The nanobody covers a mostly hydrophobic face of its target, the DUF4334 domain-containing protein from Actinomycetes, where neighboring strands present leucines and aromatic residues with acidic residues set among them. Every structure and every verdict on binding given here was computed; none was measured at the bench.

Target sequence: MCRALDKSGWYGKTFHSTMDAEPLICRAEDGTLFSDVELGGGKATLWNIEFRGEVTATMVYDGRAVFDHFKRLDDNTLMGIMNGRPELVLAGGEFFYFLLERV

Starting binder sequence: QVQLVESGGGLVQAGGSLRLSCTASGRDTNDDYLAWFRQAPGKEREFLATVTGDNTKPYYMDSVKGRFTISRDKGKNTVYLQMDSLKPEDTAVYYCTALKLRSAGGFYWGQGTQVTVSS

Here is the predicted structure of the unmutated complex.
């Protein structure tokens, strides 16, 4: 998943509600944005999940064994830690960290 | 691709201070968040702190808040971690990295710099 994400043109995520989120908003070659439901195996939901001794909002993918644990850095910025099945989420044996900024 | 060189680690007594430096090269990181991580023996790599490109918005994990200060030089791809009131639990290899917003790339890691805090 990490390698496919690098080539996908991944742009961000859309949060409609806790039961309705789109984890993989991608930019097409023509510059338009779309939700790539094939890459992520569907959409996602949000839950409070413990990770490394801390409970935070976590995006749970519908069709992949992938969990994005969020930490709020400020009012407009989140850091995410992509967890899940190792073959889907690890790059070189390390977790994938990413940033989201409110647009 | 970015290359990262950490420095400033060493042996220090508990209660002491160290200042770590990290220079990123291979691309301009002025718009990136620069961050510090550490990895103690037998543990997973742990995020500690990050700061925006304009050095105005630091964020710290609770374990280091109030003791560590992250900063960076404008116009240089260099980030610092001032570590005060050091504890033996802070003993680890310290790594820096540059985080680009909306990037699908993985992290690039350098060799790190060893910090050892004796009791």

Residues are numbered sequentially along each chain. In the starting model, the binder's third loop (CDR3) supplied much of the contact: L99 and L101 packed on target L99, L101 also reached target L100 and E101, R102 packed on target Y11, A104 packed on target L5 and D6, and the backbone of G105 hydrogen-bonded to target D6. From CDR1, Y33 packed on target T77 and L99. From CDR2, K57 packed on target D74 and Y59 on target L73. The framework added F37 on target Y97, F47 on target M79, M61 on target K71, W109 on target E94, and salt bridges from E44 to target R52 and from R45 to target E94. This design was the first incumbent.

The first variant, S103N/F107N, changed two CDR3 residues with little to do: S103 lay near target W10 and F96, and F107 only grazed target Y97. The variant scored above the incumbent, and both changes were carried forward. The pose shifted, and N107 packed on target F96 and Y97 while its side chain hydrogen-bonded to the backbone of Y97. N103 had no steady contact. A polar side chain that can both pack and hydrogen-bond probably suited this strand edge, although the two changes were not separated.

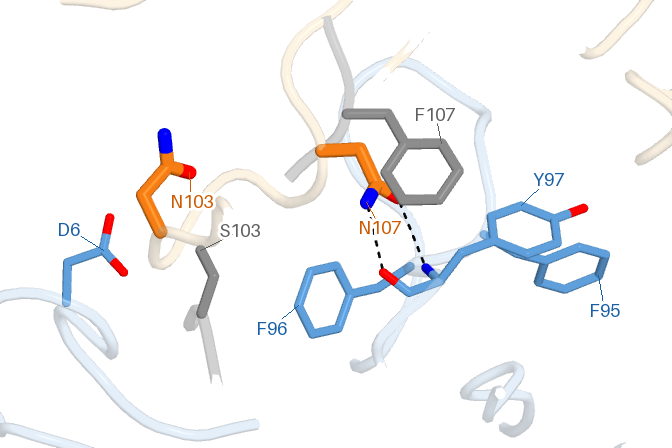
S103N and F107N near target D6, F95, F96 and Y97, with the old side chains in gray, the new ones in orange and the target's residues in blue. Throughout, dashed lines are the polar contacts of just the one model drawn; the discussion ignores those that don't recur across predictions.

T52N changed a CDR2 residue that had no steady contact with the target. Predicted binding was stronger, and N52 joined the incumbent. The asparagine made no steady contact either. Elsewhere, the binder's L99 gained packing on target M79, while R45 lost a backbone hydrogen bond to target Y97. The contacts do not explain the gain.

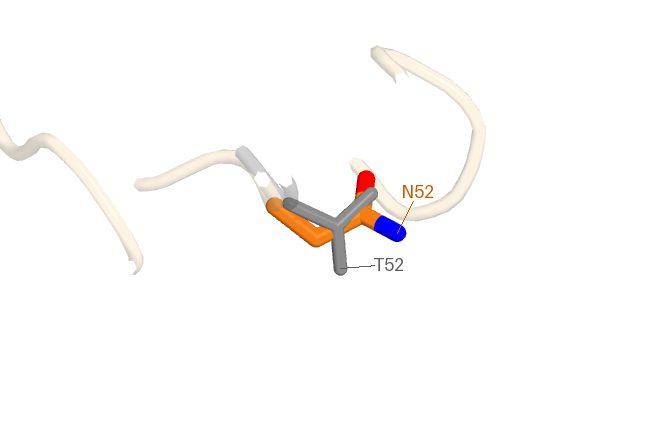
T52N in CDR2, with no target residue close enough to be drawn.

L101I swapped one aliphatic side chain for another in CDR3, at a position that had lost its steady target contacts in the incumbent's pose. The variant scored below the incumbent, so L101 stayed. I101 also lacked a steady contact, and the contacts leave the result unexplained.

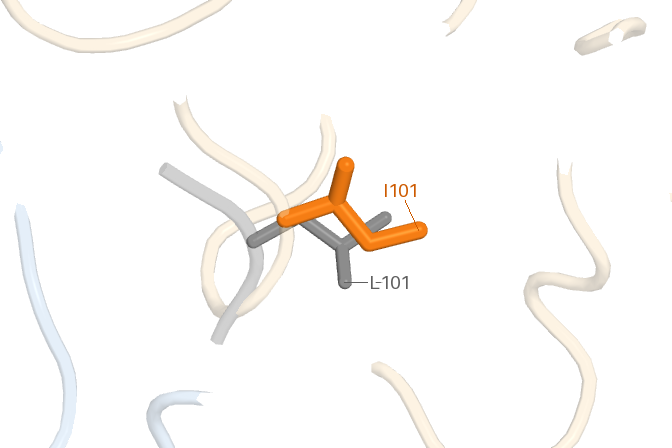
L101I in CDR3, with no target residue close enough to be drawn.

D28G/K100P/A104T/G106V combined a CDR1 change with three in CDR3. D28 touched nothing on the target; K100 packed on target L99 and formed a salt bridge with target E101; A104 and G106 made only marginal contacts. Predicted binding was stronger than the incumbent's, and all four changes were kept. The pose shifted again. P100 packed on target F96 and F98 and shared a backbone-to-backbone hydrogen bond with target L99, while Y33 moved to pack on and hydrogen-bond to target E101. T104 and V106 touched the target only lightly. Trading a charge for a nonpolar ring beside two phenylalanines may have helped, but the four changes were made together.

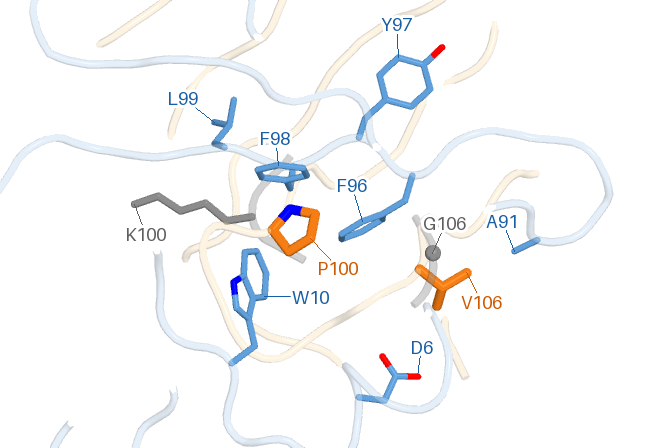
K100P and G106V near target D6, W10, A91, F96, Y97, F98 and L99.

T50V/Y59R/L101G/N107Y altered both CDR2 and CDR3. In the incumbent, T50 sat close to target L73; Y59 packed on target L73, D74 and T77 and hydrogen-bonded to D74 and T77; L101 packed on target L99, L100 and E101; and N107 kept its contacts with F96 and Y97. The variant scored far below the incumbent and was dropped. R59 gained salt bridges with target D74 and E101, and Y107 moved to target L5, D6 and F96, but G101 touched nothing steadily. The loss of the leucine side chain probably cost more than the new charge pairs returned.

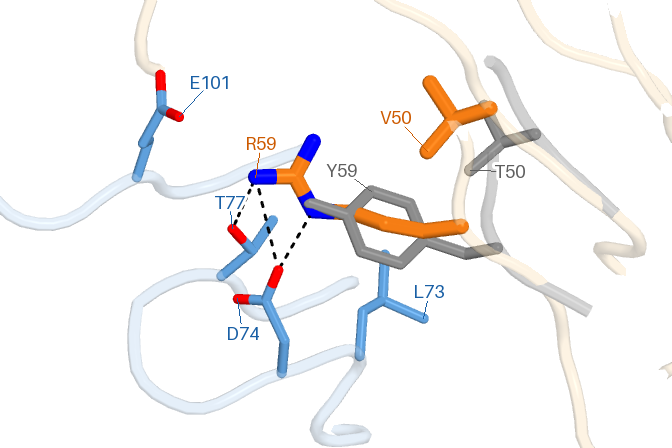
T50V and Y59R near target L73, D74, T77 and E101.

Y33S/Y59N/L99S/L101H replaced two tyrosines and two leucines. Y33 had packed on and hydrogen-bonded to target E101 while also packing on target L99, the binder's L99 had packed on target Y97 and L99, and Y59 and L101 had the contacts just described. Predicted binding was much weaker, and the incumbent stood. S33, S99 and H101 had no steady contact, and N59 kept only target L73. Smaller or more polar side chains probably left this greasy surface poorly covered.

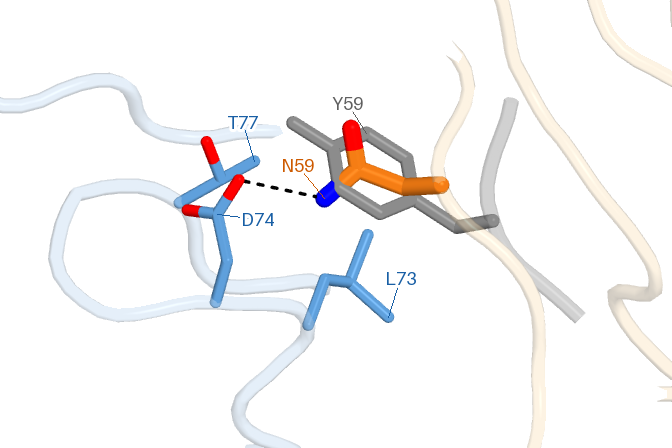
Y59N near target L73, D74 and T77.

Y59H tested that CDR2 position alone, against a tyrosine that packed on target L73, D74 and T77 and hydrogen-bonded to the last two. The score was essentially level with the incumbent's, and Y59 was retained. H59 still packed on L73 and D74 but lost T77 and both hydrogen bonds. A second aromatic ring may preserve enough of the packing to compensate.

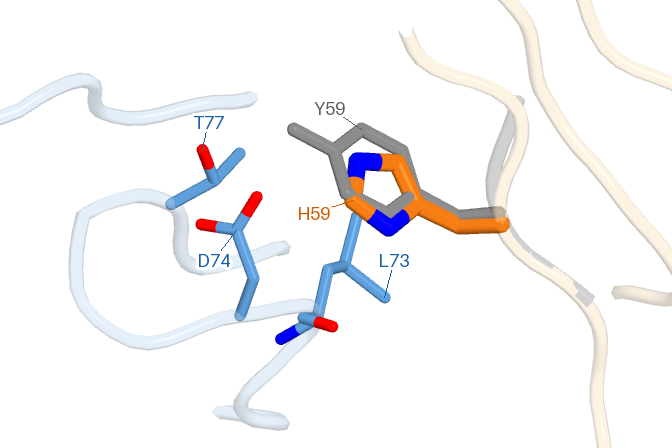
Y59H near target L73, D74 and T77.

K57R/L99Y/L101I/R102S changed one CDR2 residue and three in CDR3. K57 only skimmed target E101, R102 packed on target Y11, and the two leucines covered target Y97, L99, L100 and E101. The variant fell far below the incumbent and was not adopted. R57 did form a salt bridge with target E101, and Y99 packed on target Y97, F98 and L99, but I101 shifted to target K7, S102 had little contact, and Y33 lost target E101. The added charge pair evidently did not offset the rest, though no single change can be blamed.

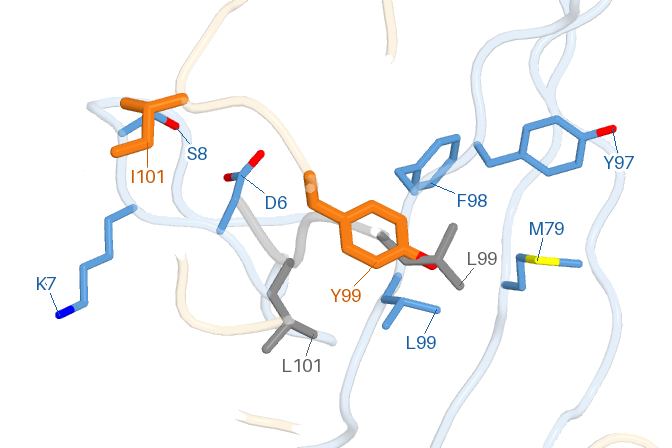
L99Y and L101I near target D6, K7, S8, M79, Y97, F98 and L99.

N30S/Y33H/N52S/P58T touched the target directly only at Y33, which packed on target L99 and E101 and hydrogen-bonded to E101; the other three residues had no steady contact. No real difference in score emerged, and the incumbent was left unchanged. H33 kept target L99 but lost E101, while T50 and Y59 gained packing on target L73 and K71, respectively. Those gains may have balanced the loss.

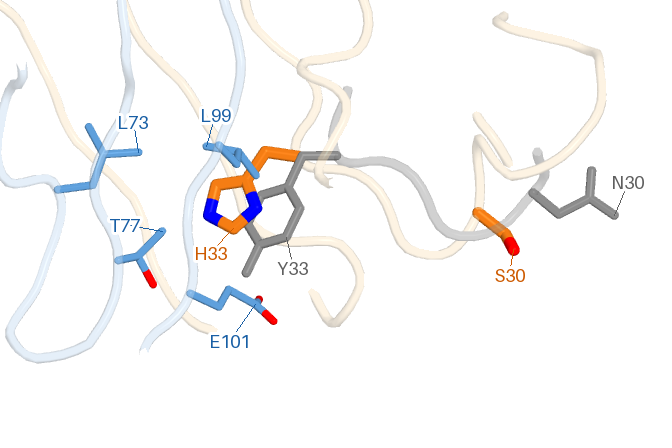
N30S and Y33H near target L73, T77, L99 and E101.

K57L/Y59A/R102F/G105P removed two positive charges, a tyrosine and a glycine. K57 lay near target E101, Y59 held target L73, D74 and T77, R102 packed on target Y11, and the backbone of G105 hydrogen-bonded to target D6. Predicted binding dropped steeply, and none of the changes was kept. A59 retained only target L73, F102 packed on target W10 instead of Y11, and P105 lost the hydrogen bond to D6. Alanine is too small to replace tyrosine's contacts, which probably contributed.

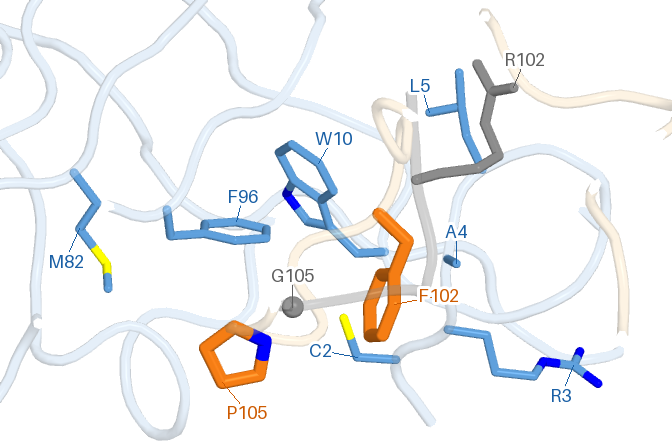
R102F and G105P near target C2, R3, A4, L5, W10, M82 and F96.

P100R tested a single CDR3 position, where proline packed on target F96 and F98 and shared a backbone hydrogen bond with target L99. The variant scored below the incumbent, and P100 stayed. R100 merely skirted target L99, and the G105 hydrogen bond to target D6 also disappeared. A charged side chain is probably a poor substitute for a nonpolar one beside the phenylalanines.

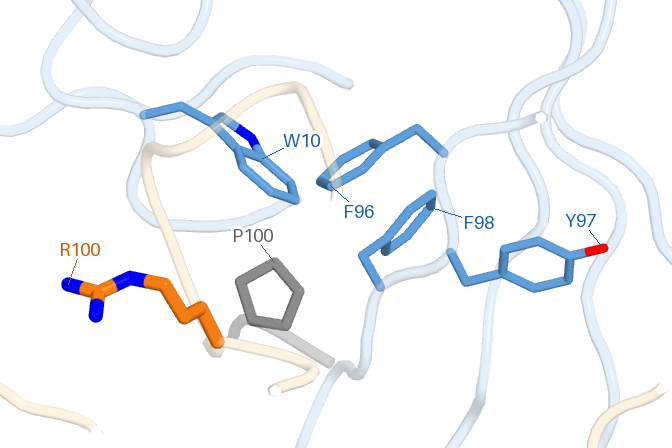
P100R near target W10, F96, Y97 and F98.

Y59R/L101I/T104L/N107Y paired a CDR2 change with three in CDR3. Y59, L101 and N107 had their established contacts, and T104 sat loosely near target D6, W10 and F96. The result was far weaker predicted binding, and the incumbent held. R59 formed a salt bridge with target D74 but lost L73 and T77. I101 no longer packed on target L100, and Y107 lost its hold on Y97. L104 did pack on target L5, W10 and F96, so added greasy contact there was not enough to rescue the combination.

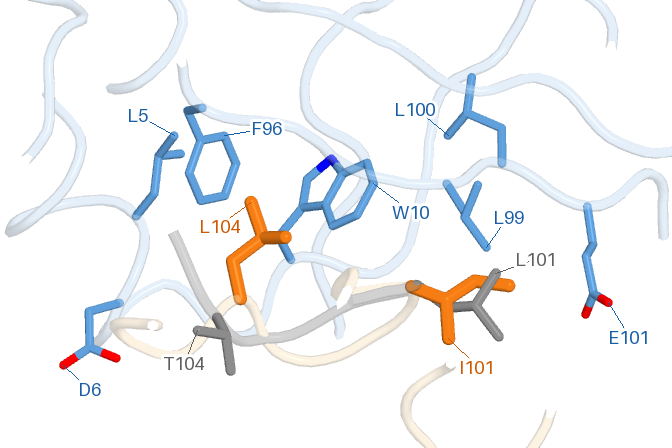
L101I and T104L near target L5, D6, W10, F96, L99, L100 and E101.

Y33D/Y59N/L99I/N103Y replaced both tyrosines, a leucine and N103, whose backbone hydrogen-bonded with that of target W10. This variant, too, scored far below the incumbent and was set aside. D33 kept target L99 but not E101, N59 kept only target L73, and I99 exchanged target Y97 for F98. Y103 made a broad new set of contacts with target D68, M82, F96 and F98, yet the contacts of R102 and G105 were lost. An acidic residue near target E101 was probably unfavorable.

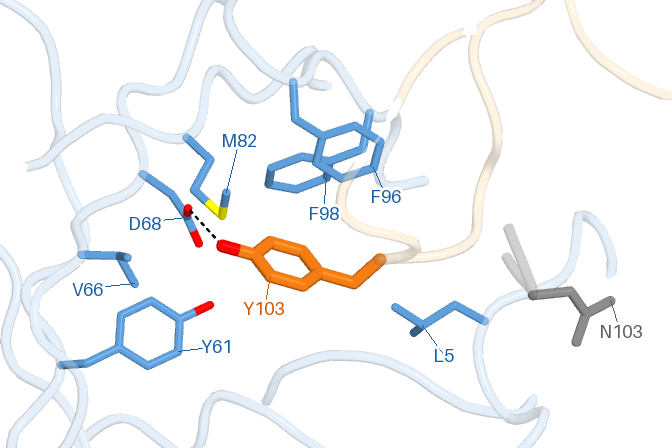
N103Y near target L5, Y61, V66, D68, M82, F96 and F98, with the old binder laid onto the new pose.

Y33W/L101I/G105D/N107R enlarged or charged several contact positions. The residues replaced were Y33 on target L99 and E101, L101 on target L99, L100 and E101, G105 on target D6, and N107 on target F96 and Y97. Predicted binding was again much weaker, with nothing carried forward. W33 packed well on target L73, T77 and L99 but lost the hydrogen bond to E101, and R107 had only slight contact. D105 placed a negative charge close to that of target D6, a likely source of repulsion.

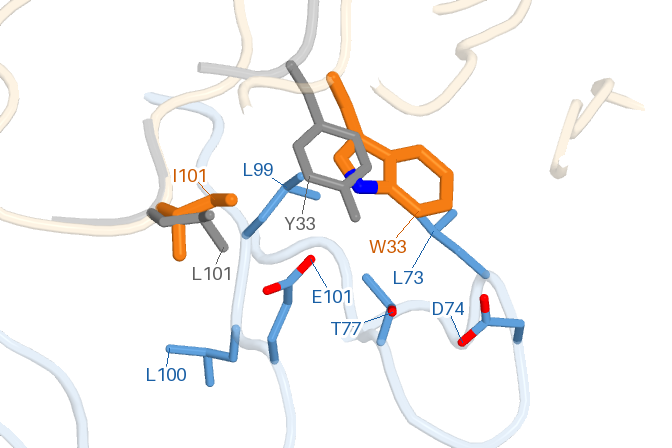
Y33W and L101I near target L73, D74, T77, L99, L100 and E101.

P100E returned to the proline that packed on target F96 and F98, this time with a negative charge. The incumbent again scored higher, and P100 remained. E100 only brushed target F98 and L99, and the contacts of R102, N103 and G105 with target Y11, W10 and D6 were lost. As with arginine, the likely problem is charge in a nonpolar spot.

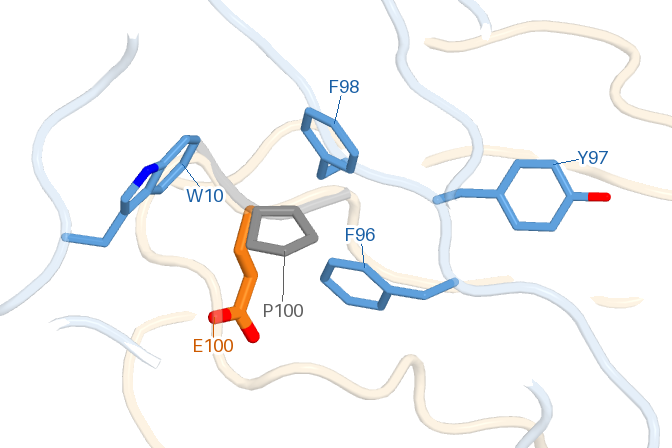
P100E near target W10, F96, Y97 and F98.

Y33E/Y59D/P100Y/T104D introduced three acidic residues and a tyrosine. Y33, Y59 and P100 were all well engaged, whereas T104 was only loosely placed. The variant scored far below the incumbent and was rejected. E33 kept target L99 alone, Y100 barely reached L99, and D104 sat near target K7 without firm contact. D59 still packed on target L73 but lay close to D74, where like charges probably repel.

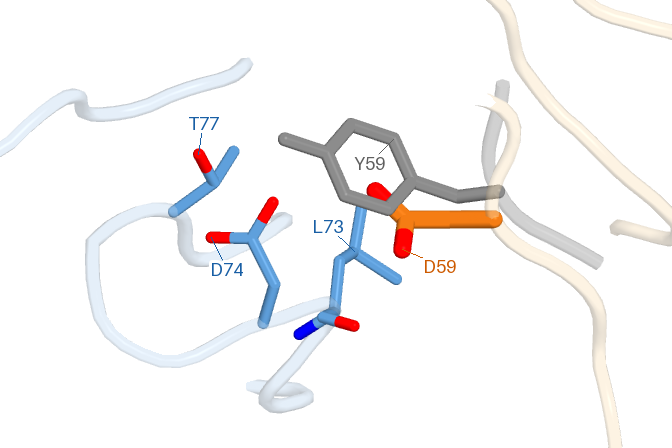
Y59D near target L73, D74 and T77.

T50E/Y59H joined a new CDR2 change to the histidine tested earlier. T50 sat lightly against target L73, and Y59 had its usual contacts with target L73, D74 and T77. Predicted binding fell sharply, and the incumbent was kept. E50 packed on target L73, and H59 packed on L73 and D74 with a hydrogen bond to D74. Because Y59H alone had made no real difference, T50E, or its pairing with H59, is the likelier cause; an acidic side chain against a leucine is a poor match.

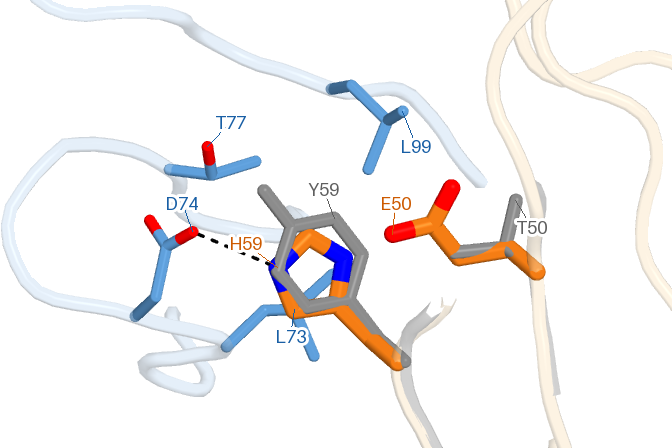
T50E and Y59H near target L73, D74, T77 and L99.

N103T/N107S revisited two asparagines in CDR3: N103, with its backbone hydrogen bond to target W10, and N107, which packed on target F96 and Y97 and hydrogen-bonded to the backbone of Y97. The variant scored below the incumbent, so both asparagines stayed. T103 packed on target K13 and F98 but lost the W10 bond. S107 kept its hydrogen bond to Y97 without the packing, perhaps because serine is smaller.

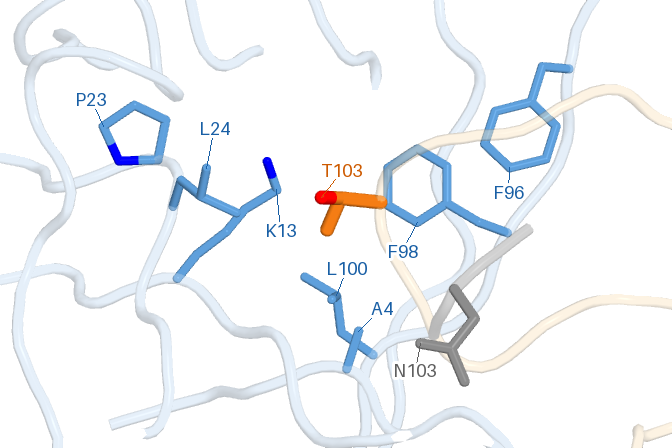
N103T near target A4, K13, P23, L24, F96, F98 and L100, with the old binder laid onto the new pose.

The final incumbent therefore carried D28G/T52N/K100P/S103N/A104T/G106V/F107N and scored far above the starting design. Confidence in its predicted interface is moderate.

Final binder sequence: QVQLVESGGGLVQAGGSLRLSCTASGRGTNDDYLAWFRQAPGKEREFLATVNGDNTKPYYMDSVKGRFTISRDKGKNTVYLQMDSLKPEDTAVYYCTALPLRNTGVNYWGQGTQVTVSS

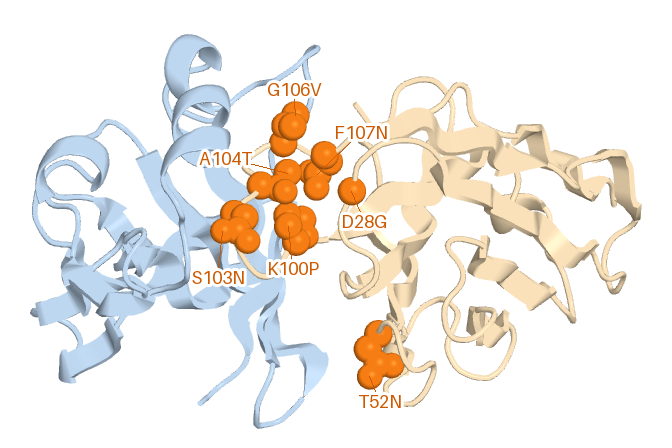
The whole final complex, with the target in pale blue, the binder in pale orange and the side chains that differ from the start as orange spheres.

Taken together, the predictions favor a binder that covers the target's hydrophobic strands with well-fitted nonpolar and aromatic side chains, adding polar groups where they can also hydrogen-bond. The clearest evidence is at position 100, where proline packs on target F96 and F98 and both arginine and glutamate scored worse on their own. Leucine is favored at 101, since isoleucine alone scored worse, though the contacts do not say why. At 59, an aromatic ring facing target L73 and D74 seems to serve: tyrosine and histidine were about equal, while arginine, asparagine, alanine and aspartate appeared only in combinations that scored far lower. At 33, tyrosine reaches target L99 and E101, and histidine was tolerated alongside other changes.

Other preferences are less certain. Asparagine at 107, packing on target F96 and Y97 while bonding to the Y97 backbone, belonged to a favorable pair, and every replacement came in a weaker combination. The same holds for asparagine at 103. Leucine at 99, arginine at 102 and glycine at 105 make useful modelled contacts, but their replacements were never tested alone. Asparagine at 52 helped without touching the target. The framework contacts to target R52, E94, M79 and Y97 were never varied.

What the predictions advise against is charge beside the phenylalanines at 100, an acidic residue at 50 against target L73, and, more tentatively, acidic residues near target D6, D74 or E101. They also caution against giving up nonpolar packing for a new salt bridge: variants that gained one while losing such contacts did not score above the incumbent.